User: A tyrosine sits on a helix of my target, just beyond a pair of prolines. The protein is a Fur family zinc uptake transcriptional regulator from Novispirillaceae, and I have an 86-residue minibinder for it.

Target: MPPVPPSADEEGLFPPPHHDHDHCRHDALRRAEDVCARQGARLTQARREVLDLLWADHRPVSAYDLLHRLNADGRKAAPPVVYRALDFLIEHGLAHRLNSLNAFIGCAHIGGEHGAQFFICRECGQVAETRSPDIDSAIRAAGAELGFRVQAPVVEVEGICPACSGGAP

Starting binder: GKKSRIYFVYDREKSGITMKDIYDRGFLALKKLKRNGYSEADVWVDDGLIVIESANEYLEKIIEIFKDEIDRVEKVDDDYVAYMKN

Predicted structure:
Amino acid sequence: MPPVPPSADEEGLFPPPHHDHDHCRHDALRRAEDVCARQGARLTQARREVLDLLWADHRPVSAYDLLHRLNADGRKAAPPVVYRALDFLIEHGLAHRLNSLNAFIGCAHIGGEHGAQFFICRECGQVAETRSPDIDSAIRAAGAELGFRVQAPVVEVEGICPACSGGAP
Amino acid sequence: GKKSRIYFVYDREKSGITMKDIYDRGFLALKKLKRNGYSEADVWVDDGLIVIESANEYLEKIIEIFKDEIDRVEKVDDDYVAYMKN
Repeated sequence: MPPVPPSADEEGLFPPPHHDHDHCRHDALRRAEDVCARQGARLTQARREVLDLLWADHRPVSAYDLLHRLNADGRKAAPPVVYRALDFLIEHGLAHRLNSLNAFIGCAHIGGEHGAQFFICRECGQVAETRSPDIDSAIRAAGAELGFRVQAPVVEVEGICPACSGGAP
Repeated sequence: GKKSRIYFVYDREKSGITMKDIYDRGFLALKKLKRNGYSEADVWVDDGLIVIESANEYLEKIIEIFKDEIDRVEKVDDDYVAYMKN
């Protein structure tokens, strides 16, 4: 049986116009369940709900907005519910913190071998995730020249996505 | 030791508190912690929340330092949620 082709969100690409967010949300949850099963971790209800919210709009979401959305149906979840869920999701490679935006996104390349790079559209807020070994190697080589041991590269690039630029590079 | 967090929560919808106000209060909280001997506590601002992380045995003492600014406190597992006066 041939594998289902990955969507743009599963490959970390900018989503095309008219993208079906519900499909991406279901795919993200399925992948998270697989990761948790392999790592012996529990995807509790709170962790599932926060992950689902991270994929709702394919835009970075602040912890404050996550808390607001989690409580939209009248629940009174306190901040630790969101922050501890985010801690779990980041620890297990299911989400990323975008430092430049003080916000969070779901991880498109679960289990990737190289450091991630995030390309952030300043017009629509969409984010693409890449795992270029050339970029990762260049950062580590520069660190080595300084005698610096790179532990956690943070690469965030602001620009304009294809949809907002009309396809121009 | 094991570390946990105190979350300072402001009711921005009712108070008119701006993000600049939150950052100013975060800076003041950091200074207050240093003056009271908690300079190793981590403090940051996360979109309308001030978060303080320190060793578990210090959290209640830290909360006492800010008692005049706090309306009420809720404990959630090892974390504390302080609902701040506006």

How do they meet?

Reply: The binder's strands lie against that tyrosine, Y83, and the target's nearby P79, P80, R84 and D87. All structures and binding effects here are computed, not measured. Each step mutates the binder and is compared with the parent sequence, the best design so far.

User: What does R5->Y do in the first strand?

Reply: Computed binding goes down. R5 forms a salt bridge with the target's D87, though it also lies near the like-charged R84. Tyrosine gives up that charge pairing, and the variant has no reliable pose.

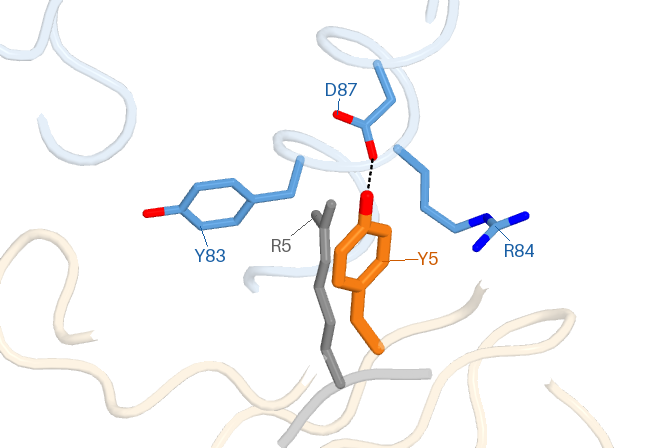
R5->Y near the target's Y83, R84 and D87, with the old side chain gray, the new one orange and target residues blue. Throughout, dashed lines are the polar contacts of just the one model drawn; the discussion ignores those that don't recur across predictions.

User: And D46->L in the second strand, with V76->F in the fourth?

Reply: The pair lowers computed binding. D46 hydrogen-bonds to the target's Y83 and N102, which leucine's side chain cannot do, while V76 rests on its P80. With no trustworthy pose, neither mutation can be singled out.

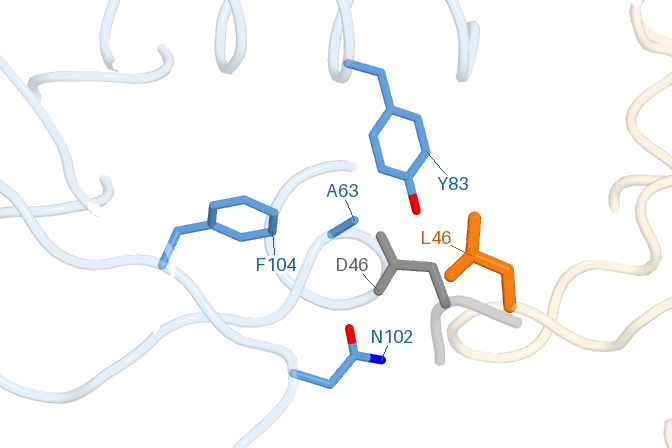
D46->L near the target's A63, Y83, N102 and F104.

User: What about R5->F?

Reply: Computed binding goes down, and the placement is uncertain. Phenylalanine offers the target's D87 neither a charge nor a hydrogen bond, which may be the cost.

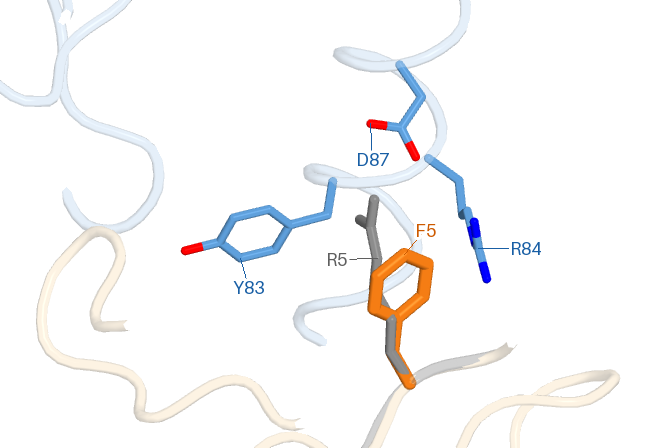
R5->F laid onto the parent's pose, beside the target's Y83, R84 and D87.

User: How does V76->H fare?

Reply: Computed binding goes up. Valine touches only the target's P80, whereas histidine reaches A78 too, so its flat ring probably covers more surface. H76 joins the parent sequence.

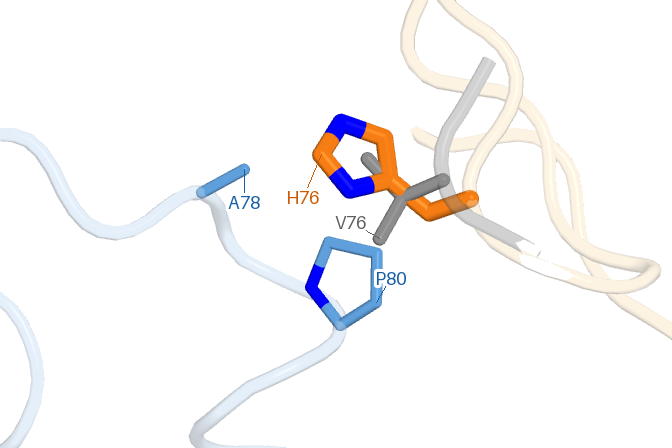
V76->H beside the target's A78 and P80.

User: And R5->Y on this new parent?

Reply: Computed binding goes down sharply. The salt bridge to the target's D87 is again removed, and no dependable pose emerges. R5 stays.

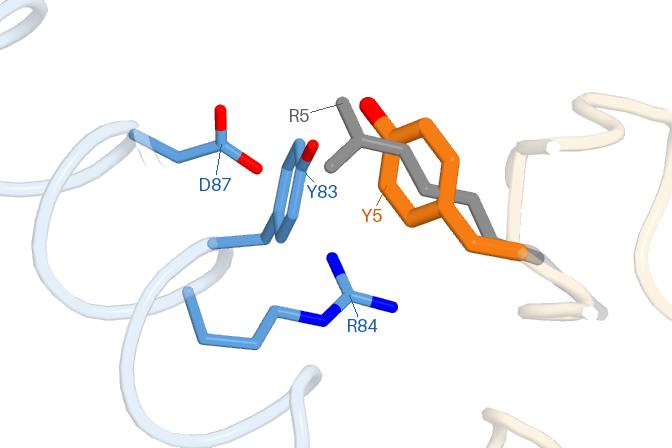
R5->Y near the target's Y83, R84 and D87.

User: What happens with G48->P, in the loop after the second strand?

Reply: It raises computed binding and is kept. Glycine only grazes the target's Y64; proline packs against it, taking over from the binder's D47. Proline rings suit aromatic faces, and this one may also stiffen the loop.

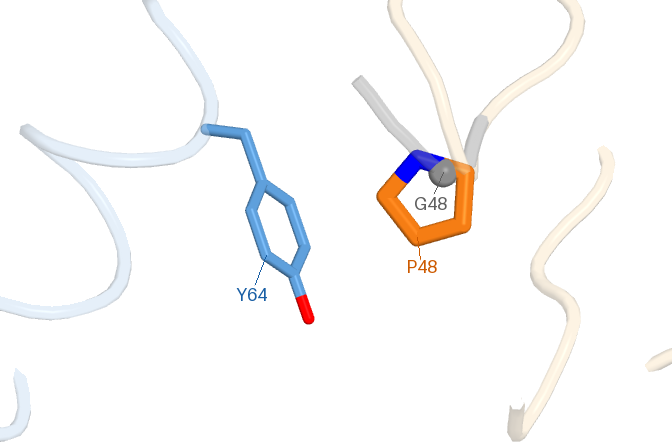
G48->P beside the target's Y64.

User: Next, D46->I with L49->W in the third strand?

Reply: Computed binding drops steeply. Isoleucine cannot make D46's hydrogen bonds, and tryptophan may be too bulky where L49 fits against the target's P79 and Y83. Either could be responsible, as the pose is unresolved.

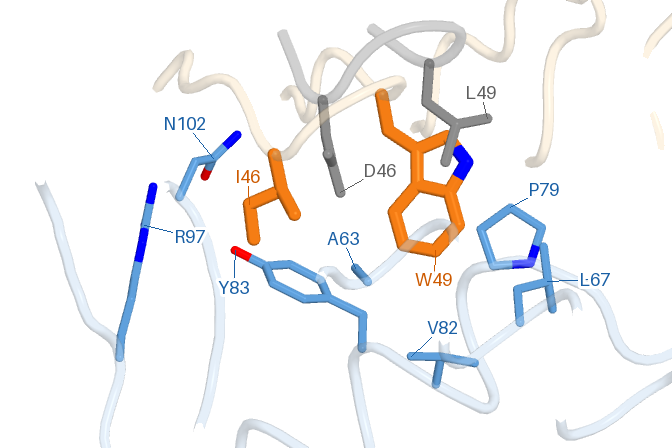
D46->I and L49->W amid target residues including A63, P79, Y83 and N102.

User: What about D46->F with P48->I?

Reply: Computed binding falls a long way, with no credible pose. The pair removes both the aspartate that bonds to the target's Y83 and N102 and the proline on its Y64, so their effects cannot be separated.

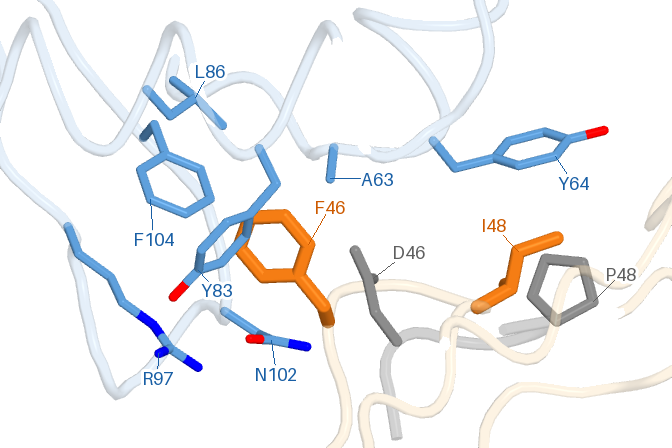
D46->F and P48->I amid target residues including Y64, Y83 and N102.

User: And D46->T alone?

Reply: Computed binding goes far down. Threonine still touches and hydrogen-bonds to the target's Y83, but loses the bond to N102. That suggests one hydroxyl cannot replace a carboxylate able to accept bonds from several partners.

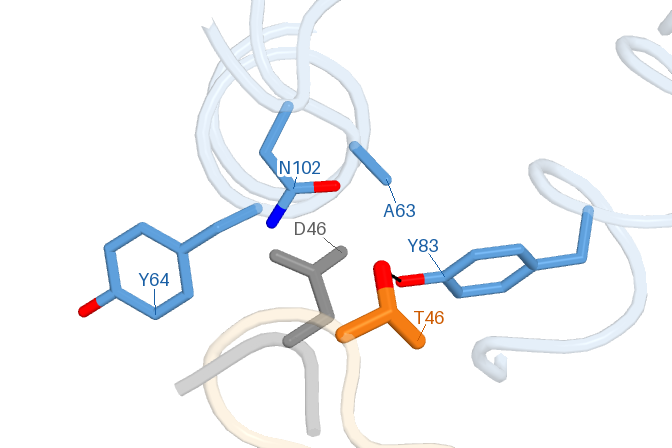
D46->T near the target's A63, Y64, Y83 and N102.

User: What does Y7->E do in the first strand?

Reply: It brings a large fall in computed binding. Y7 spans the target's P79, P80 and Y83. No pose is certain, but a charged glutamate seems a poor partner for those three rings.

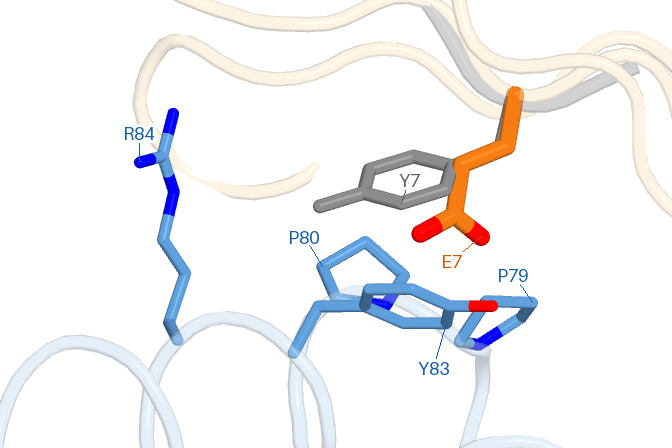
Y7->E laid onto the parent's pose, near the target's P79, P80, Y83 and R84.

User: How about D79->V in the fifth strand?

Reply: Computed binding goes down heavily. The binder's D79 lies against the target's P80 and forms a salt bridge with R84. Valine cannot pair with that charge, a plausible cause, though the variant lacks a firm pose.

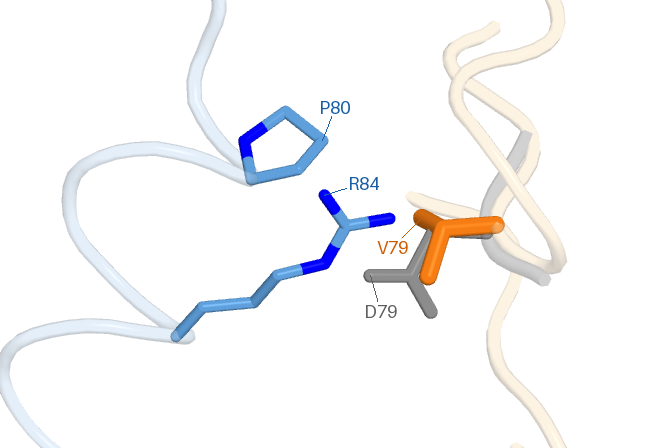
D79->V beside the target's P80 and R84.

User: And Y7->F with W44->V in the second strand?

Reply: Computed binding goes up, and both are carried forward. F7 keeps the packing on the target's P79, P80 and Y83, so the hydroxyl looks dispensable. W44 has no steady contact, while V44 brushes the target's R97 and N102.

Neighbors shift too. The binder's R5 moves from R84 onto Y83, its V45 backbone bonds to N102, and its D46 trades packing on Y83 for a bond to Y64's backbone. Neither mutation can take the credit alone.

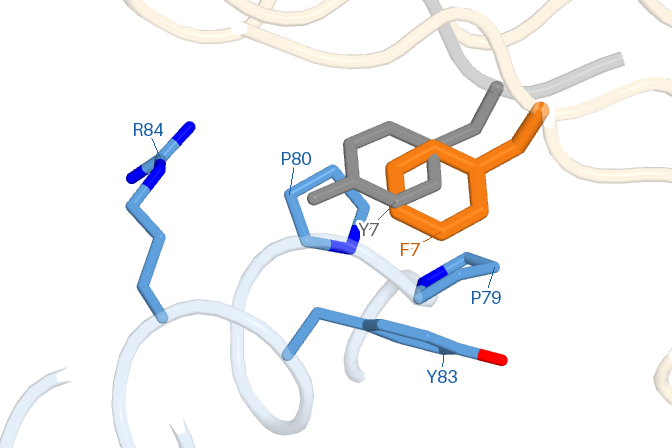
Y7->F near the target's P79, P80, Y83 and R84.

User: What about D24->R in the first helix, with D47->G in the loop?

Reply: Together they lift computed binding, and both enter the parent sequence. Contacts do not explain it: position 24 has no steady partner, and 47 only skims the target's Y64, before and after. Glycine may ease the turn, or the more positive overall charge may help.

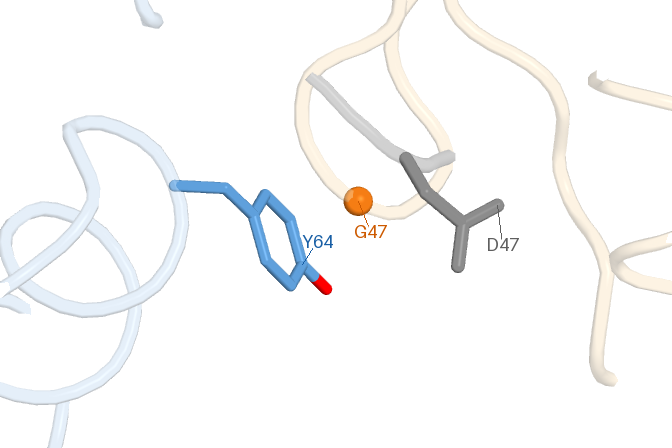
D47->G beside the target's Y64.

User: Then G47->H?

Reply: Computed binding goes down. Histidine hardly touches the target's Y64, just like glycine. The binder's D46 loses its packing on A63 while D77 gains contact with R84, hinting at a small, unfavorable shift.

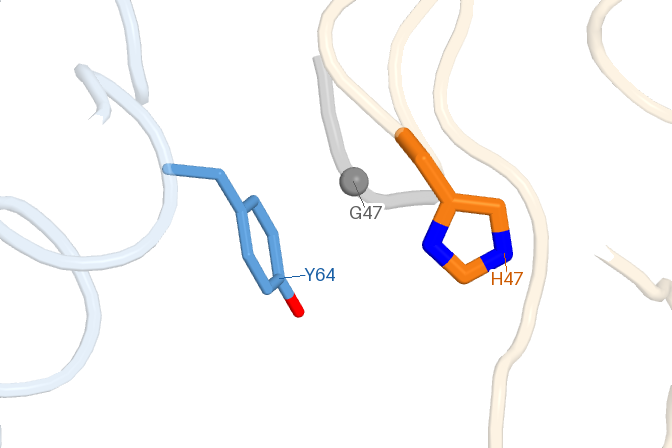
G47->H beside the target's Y64.

User: How do V45->A and V51->L fare, in the second and third strands?

Reply: They reduce computed binding. Position 45 still grazes the target's N102, and 51 still packs on Y83. Again the binder's D46 leaves A63 and D77 meets R84. Valine suits strands, so either swap might unsettle the sheet.

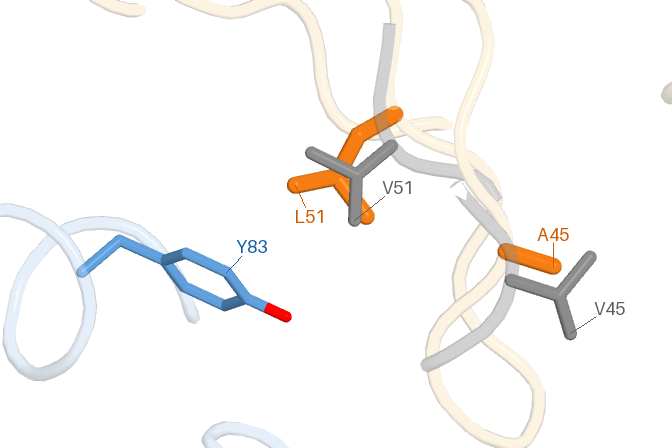
V51->L and V45->A, with the target's Y83.

User: What does R5->Y do on the current parent?

Reply: Computed binding holds about level. Tyrosine packs on the target's Y83, R84 and D87 and replaces the salt bridge with a hydrogen bond to D87, while the binder's S4 bonds to R84. These contacts apparently compensate here, so the mutation's cost depends on the surrounding sequence. The parent keeps R5.

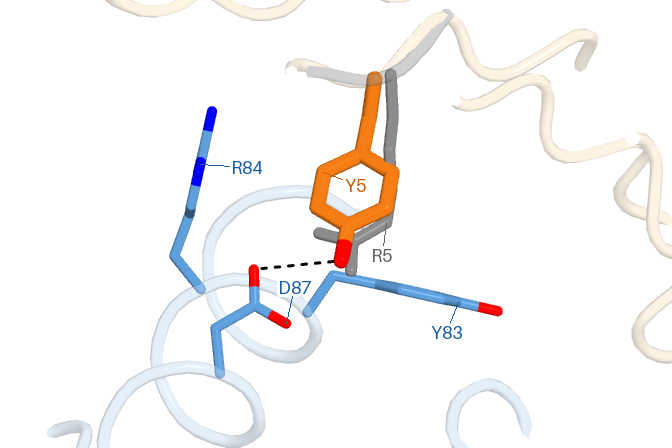
R5->Y near the target's Y83, R84 and D87.

User: And D77->E, in the loop after the fourth strand?

Reply: Computed binding is essentially unchanged, so D77 stays. Aspartate scarcely reaches the target's R84, whereas the longer glutamate packs against it and forms a salt bridge. Perhaps that adds little because the binder's D79 already pairs with R84.

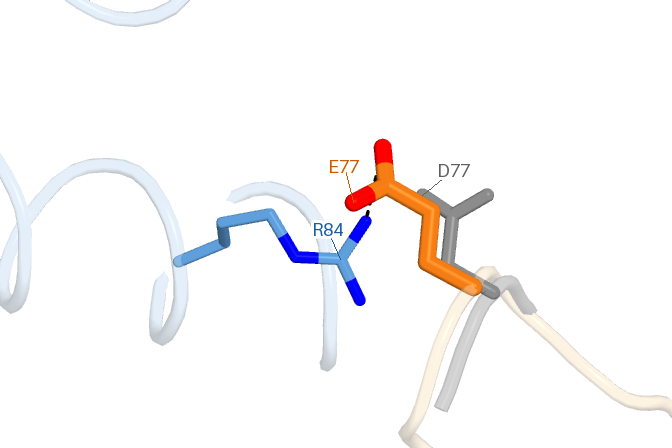
D77->E beside the target's R84.

User: What about R12->M, in the loop after the first strand?

Reply: Computed binding stays much the same, and the mutation is not kept. Neither side chain makes steady contact with the target, and the binder's D77 settling against R84 brings no evident benefit.

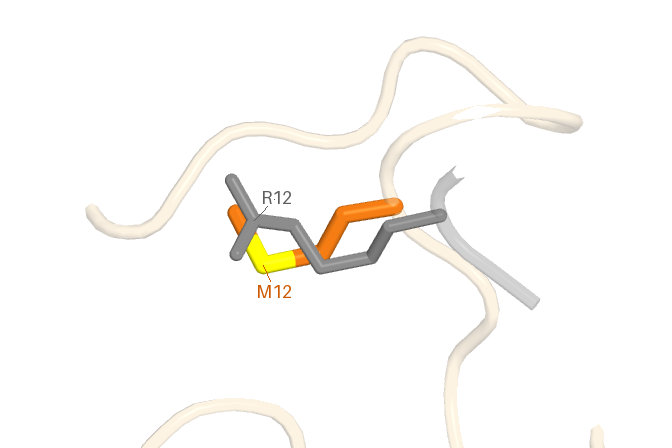
R12->M, with no target residue close enough to draw.

User: Which design comes out best, and what does this target want?

Reply: The best carries Y7->F, D24->R, W44->V, D47->G, G48->P and V76->H. Its computed binding is far above the start's, and its interface is confidently predicted.

Best binder: GKKSRIFFVYDREKSGITMKDIYRRGFLALKKLKRNGYSEADVVVDGPLIVIESANEYLEKIIEIFKDEIDRVEKHDDDYVAYMKN

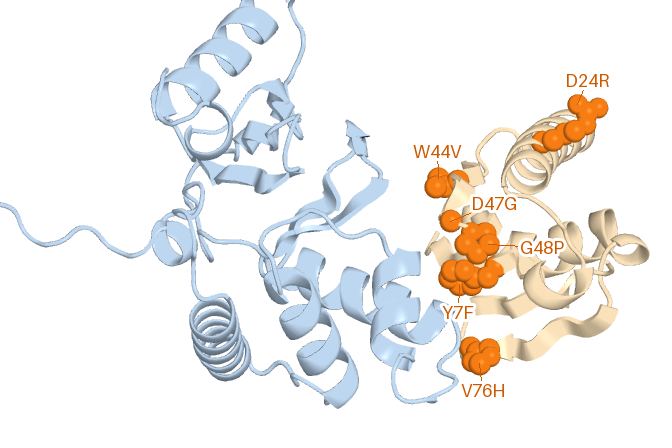
The final complex, with the target pale blue, the binder pale orange and side chains that differ from the start as orange spheres.

The predictions favor a mostly nonpolar face over the target's P79, P80 and Y83: an aromatic ring at binder position 7, aliphatic side chains at 49, 51 and 81, and histidine at 76. Beside the target's Y64, they favor proline at 48, preceded by glycine.

Polar partners border that face. Aspartate at 46 bonds to the target's Y83 and Y64 backbone, aspartate at 79 pairs with R84, and arginine at 5 pairs with D87, with tyrosine matching it only in the later background.

The predictions argue against glutamate at 7, valine at 79 and replacing D46, although the hydrophobic swaps at 46 come only alongside other mutations. A second salt bridge to the target's R84 offers no clear computed gain.